User: How does an antibody grip a surface where aromatic and greasy side chains sit among charged groups, covering the former without stranding the latter away from water? The target is a bacterial MbtH-like domain-containing protein.

Target: MNNPFERDDIHYYALVNGEGQYSMWPTTIEVPEGWSVAHGPSDRQSCVEFIEHTWTDMRPKSLIDAMEGTTSSPPE

Starting Fv: VH: EVQLVESGGGLVQPGGSLRLSCAASGFTFSDYYMNWVRQAPGKGLEWVSWIKDDGSETYYADSVKGRFTISRDNAKNSLSLQMNSLRDEDTAVYYCARSSGLGGDFGLAVWGQGTTVTVSS VL: DIQMTQSPSSVSASVGDRVTITCRASQGILNFLAWYQQKPGKAPKFLIYAAFPLASGVPSRFSGSGSGTDFTLTISSLQPEDFATYYCLQAFDSPFTFGGGTKVEIK

The predicted pose of the binder on its target:
Amino acid sequence: MNNPFERDDIHYYALVNGEGQYSMWPTTIEVPEGWSVAHGPSDRQSCVEFIEHTWTDMRPKSLIDAMEGTTSSPPE
Amino acid sequence: EVQLVESGGGLVQPGGSLRLSCAASGFTFSDYYMNWVRQAPGKGLEWVSWIKDDGSETYYADSVKGRFTISRDNAKNSLSLQMNSLRDEDTAVYYCARSSGLGGDFGLAVWGQGTTVTVSS
Amino acid sequence: DIQMTQSPSSVSASVGDRVTITCRASQGILNFLAWYQQKPGKAPKFLIYAAFPLASGVPSRFSGSGSGTDFTLTISSLQPEDFATYYCLQAFDSPFTFGGGTKVEIK
Repeated sequence: MNNPFERDDIHYYALVNGEGQYSMWPTTIEVPEGWSVAHGPSDRQSCVEFIEHTWTDMRPKSLIDAMEGTTSSPPE
Repeated sequence: EVQLVESGGGLVQPGGSLRLSCAASGFTFSDYYMNWVRQAPGKGLEWVSWIKDDGSETYYADSVKGRFTISRDNAKNSLSLQMNSLRDEDTAVYYCARSSGLGGDFGLAVWGQGTTVTVSS
Repeated sequence: DIQMTQSPSSVSASVGDRVTITCRASQGILNFLAWYQQKPGKAPKFLIYAAFPLASGVPSRFSGSGSGTDFTLTISSLQPEDFATYYCLQAFDSPFTFGGGTKVEIK
């Protein structure tokens, strides 16, 4: 990863939304509505690695369900 | 007030050299990576280079690598871009830009007004 | 290198219209995407960071969405001061790359 702008004093959450999509979020900013903490607080690399290992199909969940014909498993 | 002010632009012949400067004020300059971004007339934005907060590391776009050198003087709150072997395609407005206070991943938050470089026979 | 494909290249719209601009990354960039507004002869203005939060002082009619590869900037009700060119920037990995820009023009 070739992004050297990371500050040592910044910690992140990995967030997930209802579509199974992930985002990086600074811990100093309130988590936005519609997102939940999936990992962290941790450093940038830990959160990126978590997302890369966890988010393997980047299509939104609603699109996956439509393409695969799955309509009987609504979110909780 | 956070400010970046570029200077040193001008008219230069192909193969010539020019040195741009950026004066920073209103923030702790040595805490931030700095960037140059350029925009050719009527064209979009092109990132050129960054330099680490302590000056120990740099990165360049392929289009300028080997010809341009980014540097900083943290004692003087100044950023520089030495441009050598200039070509017609280097004609652009050159902007000095600072990363956001949340880290560089979140974009270039502060921009100067730009300085114009024209490379013409 | 990560390529950013921005569309449309231009849009003609009237005051009050909803305008949607998209950027697509050639590989996943999480939410490390920023949006900028630029008026002729001026430096770009920081609009949105991290794909969706508004930069300081940006009106609430602007919104951003997306994560991964597909991103959208929306202006819910276009105002006269919003006629400008808009750019996305990925800052996930070097070299940093901008989208090609979208010019929003008066219809």

Advisor: It has to match shape and polarity together. Every structure and binding effect described here is computed rather than measured. Numbering is sequential along each chain; antibody residues are marked heavy or light, and the others belong to the target.

User: What does light A91D do in CDR-L3?

Advisor: The alanine only grazes N3. With the swap, predicted affinity increases, and this becomes the running best. Light D91 hydrogen-bonds through its backbone to R44, heavy F106 gains M24, and heavy L102 loses I29. A negative charge may suit the arginine's surroundings, though it forms no salt bridge.

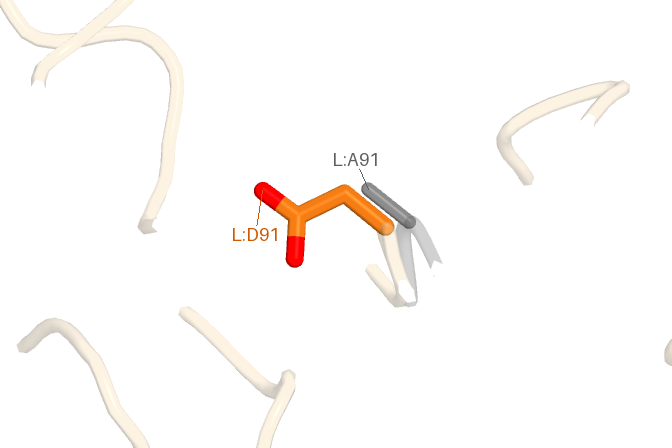
Light A91D, with no target residue near enough to draw; close-ups show old side chains gray, new ones orange and target residues blue. The close-ups each come from a single predicted structure, whose polar contacts are dashed; the text goes by what most predictions agree on, which may be fewer bonds.

User: And heavy S56F + light F32V + light S94L?

Advisor: Light F32 in CDR-L1 lies against M24 and R44, while neither serine has a steady contact. This trial is far inferior by the score. Its binding geometry is uncertain; losing the aromatic ring is a plausible cause, but the swaps cannot be separated.

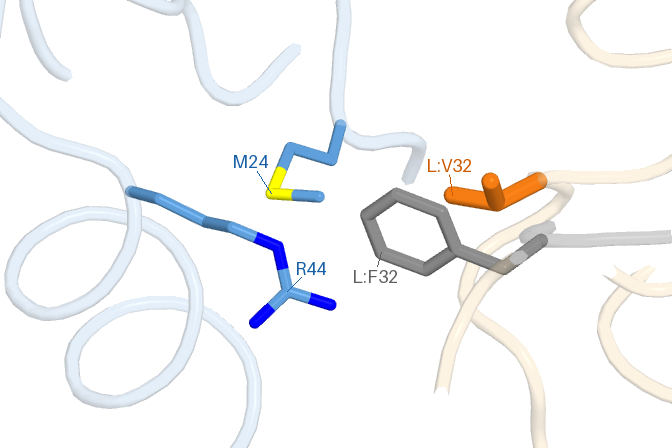
Light F32V with target M24 and R44.

User: What about heavy G103S in CDR-H3?

Advisor: The glycine brushes I10 and Y12. Serine is predicted to weaken binding. It rests on I10 and hydrogen-bonds to Y12, and contacts with R7 and F5 appear elsewhere, so the contacts do not explain the loss.

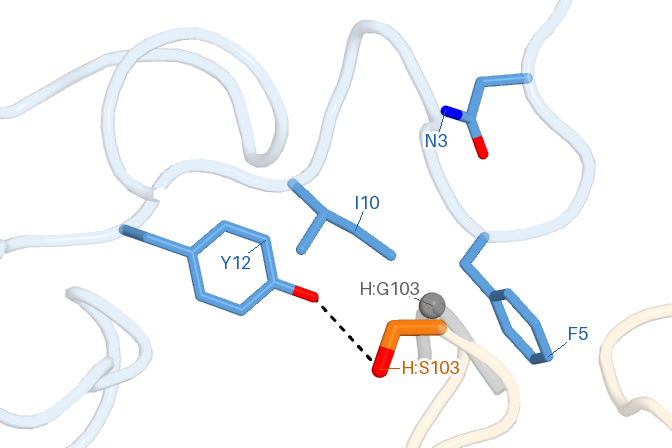
Heavy G103S with target N3, F5, I10 and Y12.

User: How does light D93Q fare?

Advisor: This CDR-L3 aspartate touches M1 and N2, hydrogen-bonding to the N2 backbone. Predicted affinity is essentially unchanged. Glutamine holds no steady contact, while light Y49 gains I29, so the hold on the target's N-terminus seems dispensable or compensated.

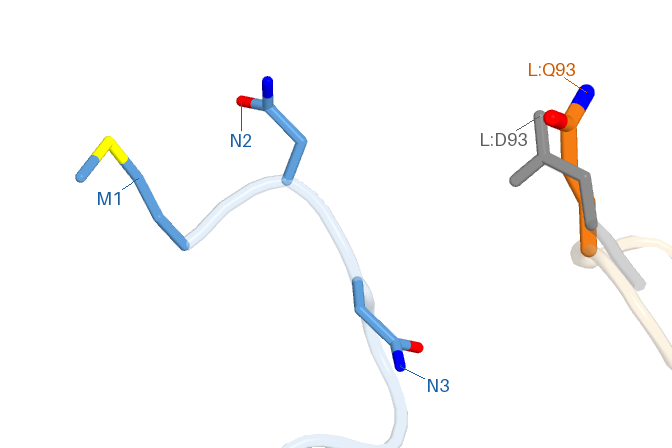
Light D93Q with target M1, N2 and N3.

User: And light P53L in CDR-L2?

Advisor: The proline sits against W25. Predicted affinity decreases with leucine. The W25 contact persists and light F96 gains F5, leaving the cause unclear; a bulkier side chain may fit less comfortably beside the indole.

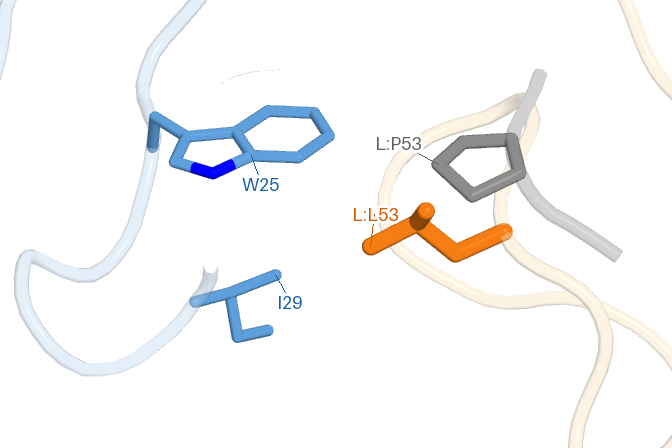
Light P53L with target W25 and I29.

User: What happens with heavy D105Y + light F92L + light D93S?

Advisor: Heavy D105 in CDR-H3 hydrogen-bonds to Y12 and forms a salt bridge with R44. Light F92 touches V48 and bonds through its backbone to R44, and light D93 meets M1 and N2. The combination is inferior by the score, with no reliable placement on the target. Removing the charge paired with R44 may contribute.

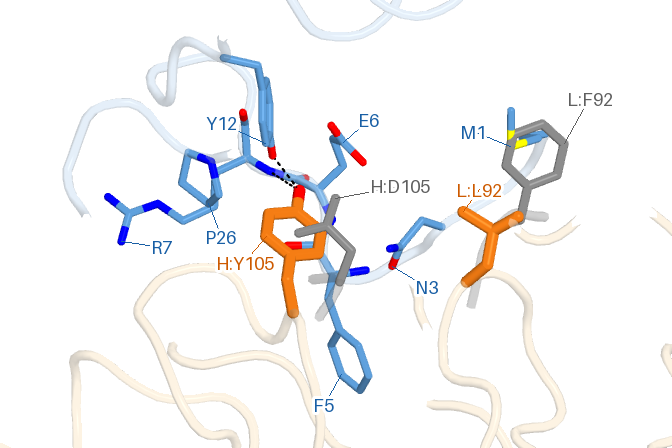
Heavy D105Y + light F92L with target residues including F5, Y12 and P26.

User: What about light F92T alone?

Advisor: The CDR-L3 phenylalanine supplies that V48 contact and backbone bond to R44. Predicted affinity is lower with threonine. It merely skims N3 and R44, suggesting that a short, branched residue cannot reach V48 or seat the loop as well.

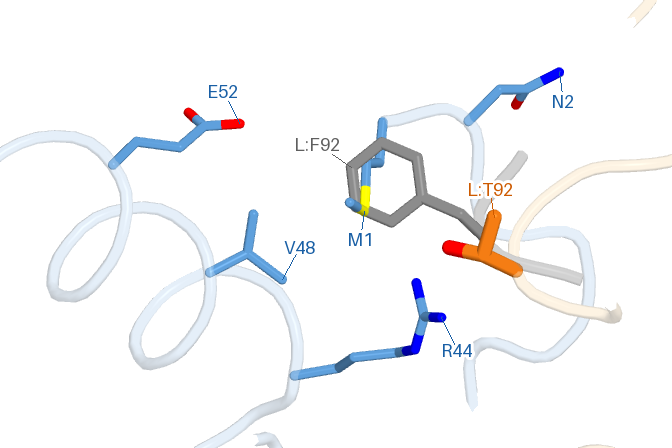
Light F92T with target residues including R44, V48 and E52.

User: And heavy L102P in CDR-H3?

Advisor: The leucine lightly touches R7 and I10. The swap is predicted to weaken binding. Proline's backbone bonds to R7 and light F96 gains F5, but light F92 loses its bond to R44. A stiffer loop may shift how the antibody sits.

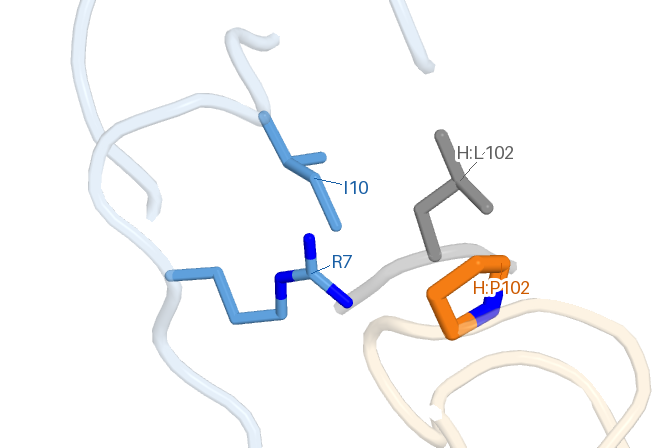
Heavy L102P with target R7 and I10.

User: How about heavy E57R + light L30D + light F52Y?

Advisor: Heavy E57 has no steady partner. Light L30 in CDR-L1 covers M24, V48 and I51, and light F52 in CDR-L2 nestles among W25, P32 and W35. Predicted affinity decreases sharply, and no dependable pose emerges. Added polarity at two nonpolar patches could matter, as could the charge reversal; this trial cannot say which.

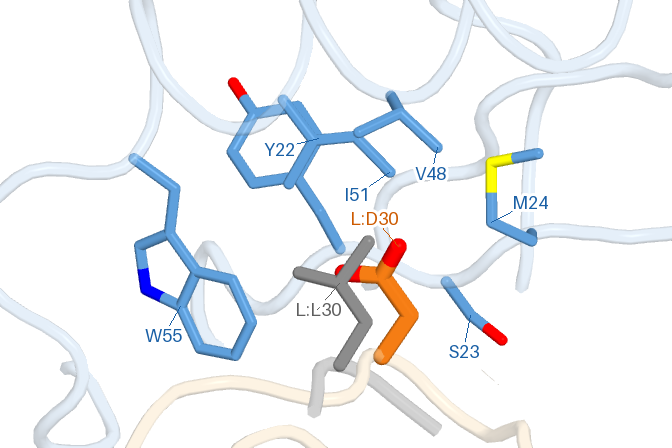
Light L30D with target residues including M24, V48 and I51.

User: What does heavy S56D + heavy G103S + light P53A do?

Advisor: Heavy S56 in CDR-H2 has no lasting contact, heavy G103 brushes I10 and Y12, and light P53 touches W25. The trio is superior by the score and joins light A91D in the running best. Heavy D56 stays unengaged, heavy S103 rests on Y12, and light A53 keeps W25. Light A50 also reaches W25, and light Y49 meets I29. Alanine may let CDR-L2 settle closer, but no swap can take sole credit. Since heavy G103S is unfavorable alone, its companions apparently offset or alter its effect.

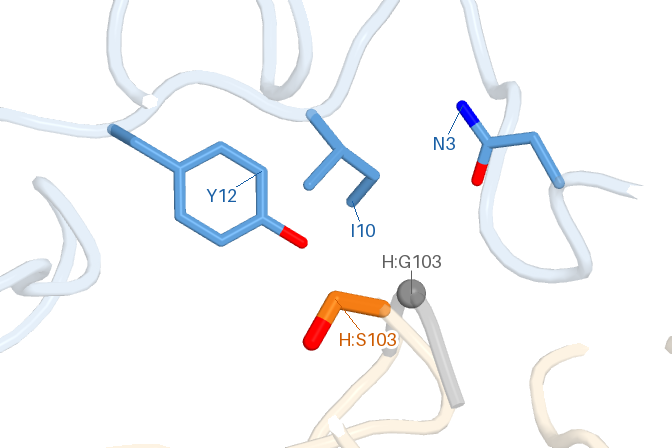
Heavy G103S with target N3, I10 and Y12.

User: And heavy D105N?

Advisor: The aspartate touches F5, hydrogen-bonds to Y12 and pairs with R44. Predicted affinity is far lower with asparagine. The new contacts cannot be assigned confidently, but because size is nearly preserved, the lost charge is the likely cause.

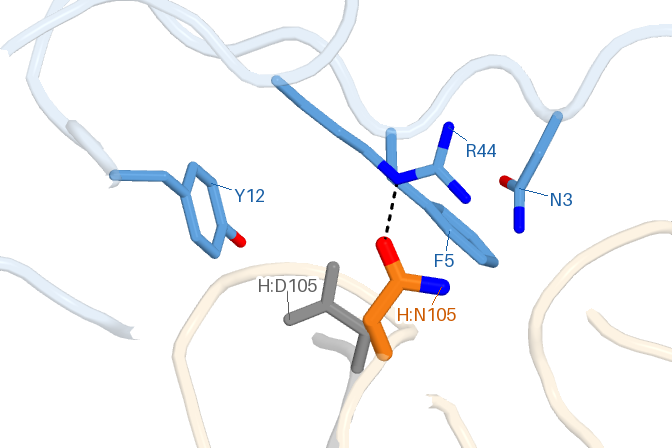
Heavy D105N with target N3, F5, Y12 and R44.

User: What about heavy Y59F + light N31D + light S94K?

Advisor: Heavy Y59 leans on N2, and light S94 grazes P4. Light N31 lies along the strand at S23 and M24, hydrogen-bonding to the M24 backbone. These swaps are predicted to weaken binding greatly, leaving the pose unresolved. Aspartate lacks the amide's hydrogen-bond donor, which might break that bond, though the other swaps may also matter.

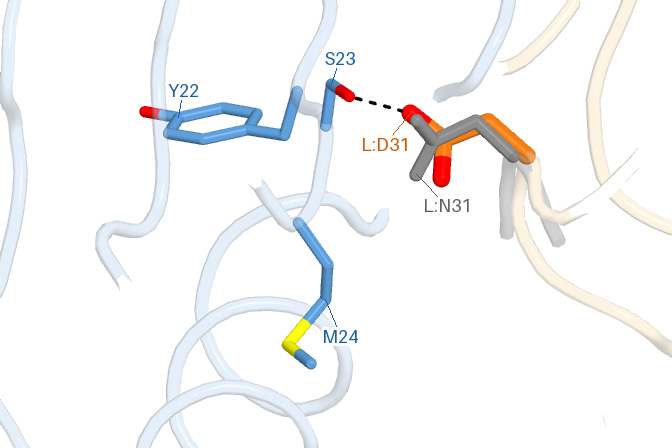
Light N31D with target Y22, S23 and M24.

User: And heavy L102P + light L30G + light D91A?

Advisor: Heavy L102 now touches I10, light L30 covers M24, V48 and I51, and the light D91 backbone bonds to R44. The result is far inferior by the score, without a trustworthy pose. It undoes a favorable swap, repeats an unfavorable one and removes a side chain, so several costs may add up.

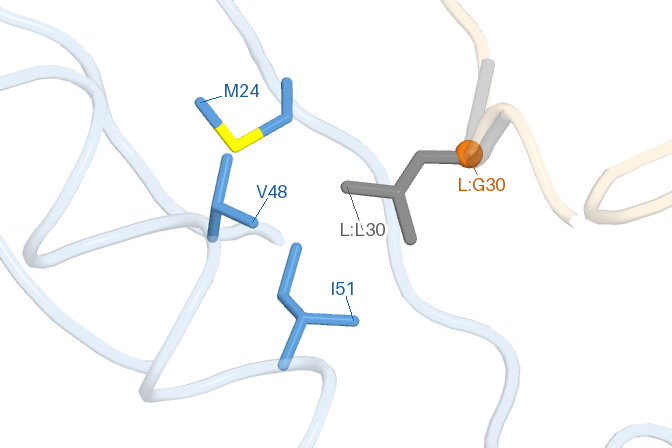
Light L30G, laid onto the earlier design's pose, with target M24, V48 and I51.

User: What does light L30D do by itself?

Advisor: The leucine covers that same nonpolar patch of M24, V48 and I51. Predicted affinity stays about level, and the running best keeps leucine. Aspartate gives up the packing and sits near the like-charged E52, while heavy D53 gains R7. These contacts hardly explain the tolerance, but the result suggests that the earlier triple containing this swap suffers from its other swaps or their combination.

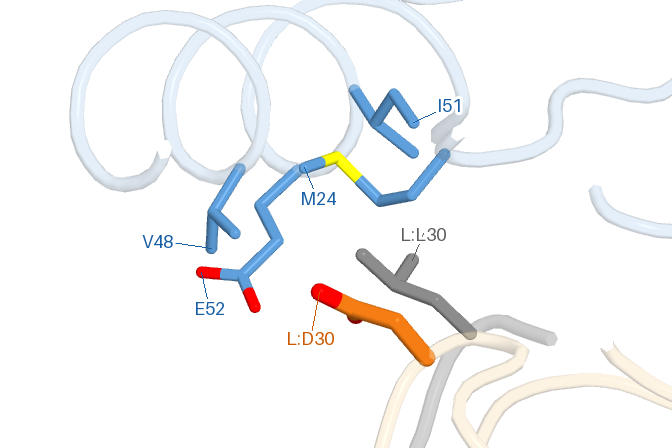
Light L30D with target M24, V48, I51 and E52.

User: How does light Y49K fare?

Advisor: This framework tyrosine rests against I29. With lysine, predicted affinity decreases. It only brushes W25 and I29, probably because a flexible, charged chain covers them less well than a ring.

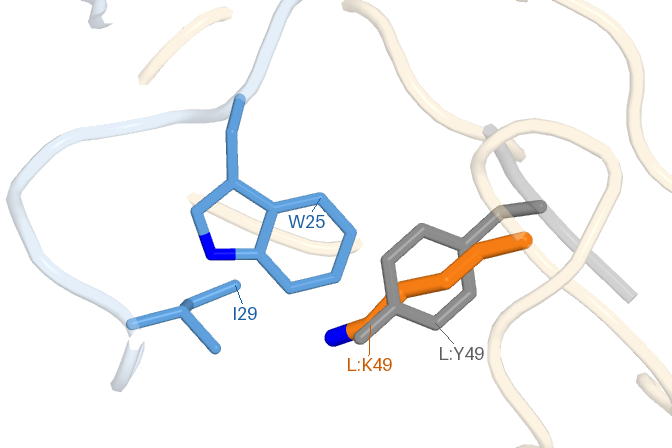
Light Y49K with target W25 and I29.

User: And heavy S100L?

Advisor: This CDR-H3 serine has no steady target contact. Leucine is predicted to strengthen binding greatly and enters the running best. It lies against I29, while heavy L102 gains H11 and T28. The larger nonpolar side chain likely buries more of the isoleucine and helps position the loop.

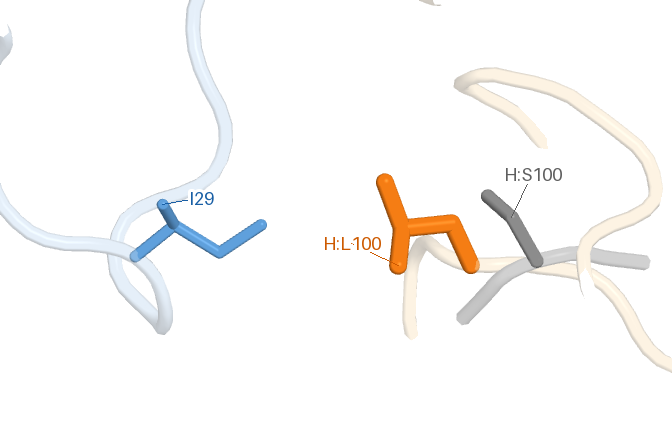
Heavy S100L with target I29.

User: Which design is best overall?

Advisor: It carries heavy S56D + heavy S100L + heavy G103S + light P53A + light A91D. Its predicted affinity is far higher than the start's, and its interface is confidently modelled.

Final Fv: VH: EVQLVESGGGLVQPGGSLRLSCAASGFTFSDYYMNWVRQAPGKGLEWVSWIKDDGDETYYADSVKGRFTISRDNAKNSLSLQMNSLRDEDTAVYYCARSLGLSGDFGLAVWGQGTTVTVSS VL: DIQMTQSPSSVSASVGDRVTITCRASQGILNFLAWYQQKPGKAPKFLIYAAFALASGVPSRFSGSGSGTDFTLTISSLQPEDFATYYCLQDFDSPFTFGGGTKVEIK

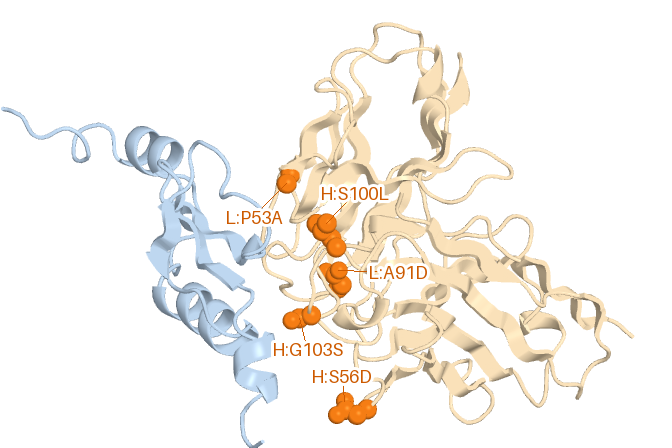
The final complex, with the target pale blue, the binder pale orange and side chains that differ from the start as orange spheres.

User: So what does this target want from a binder?

Advisor: The predictions favor a carboxylate at heavy 105 to meet R44 and Y12, supported by light D91 and light F92, whose backbones also bond to R44. Around W25 and I29 they favor nonpolar cover: leucine at heavy 100, an aromatic ring at light 49 and possibly a small residue at light 53. Heavy F106, light F32 and light F52 supply further aromatic packing, and light N31 bonds to the M24 backbone, though none is varied alone.

Light 30 and light 93 each tolerate the single swap tried. The predictions argue against neutralizing heavy D105, and against lysine at light 49, leucine at light 53, threonine at light 92 or proline at heavy 102.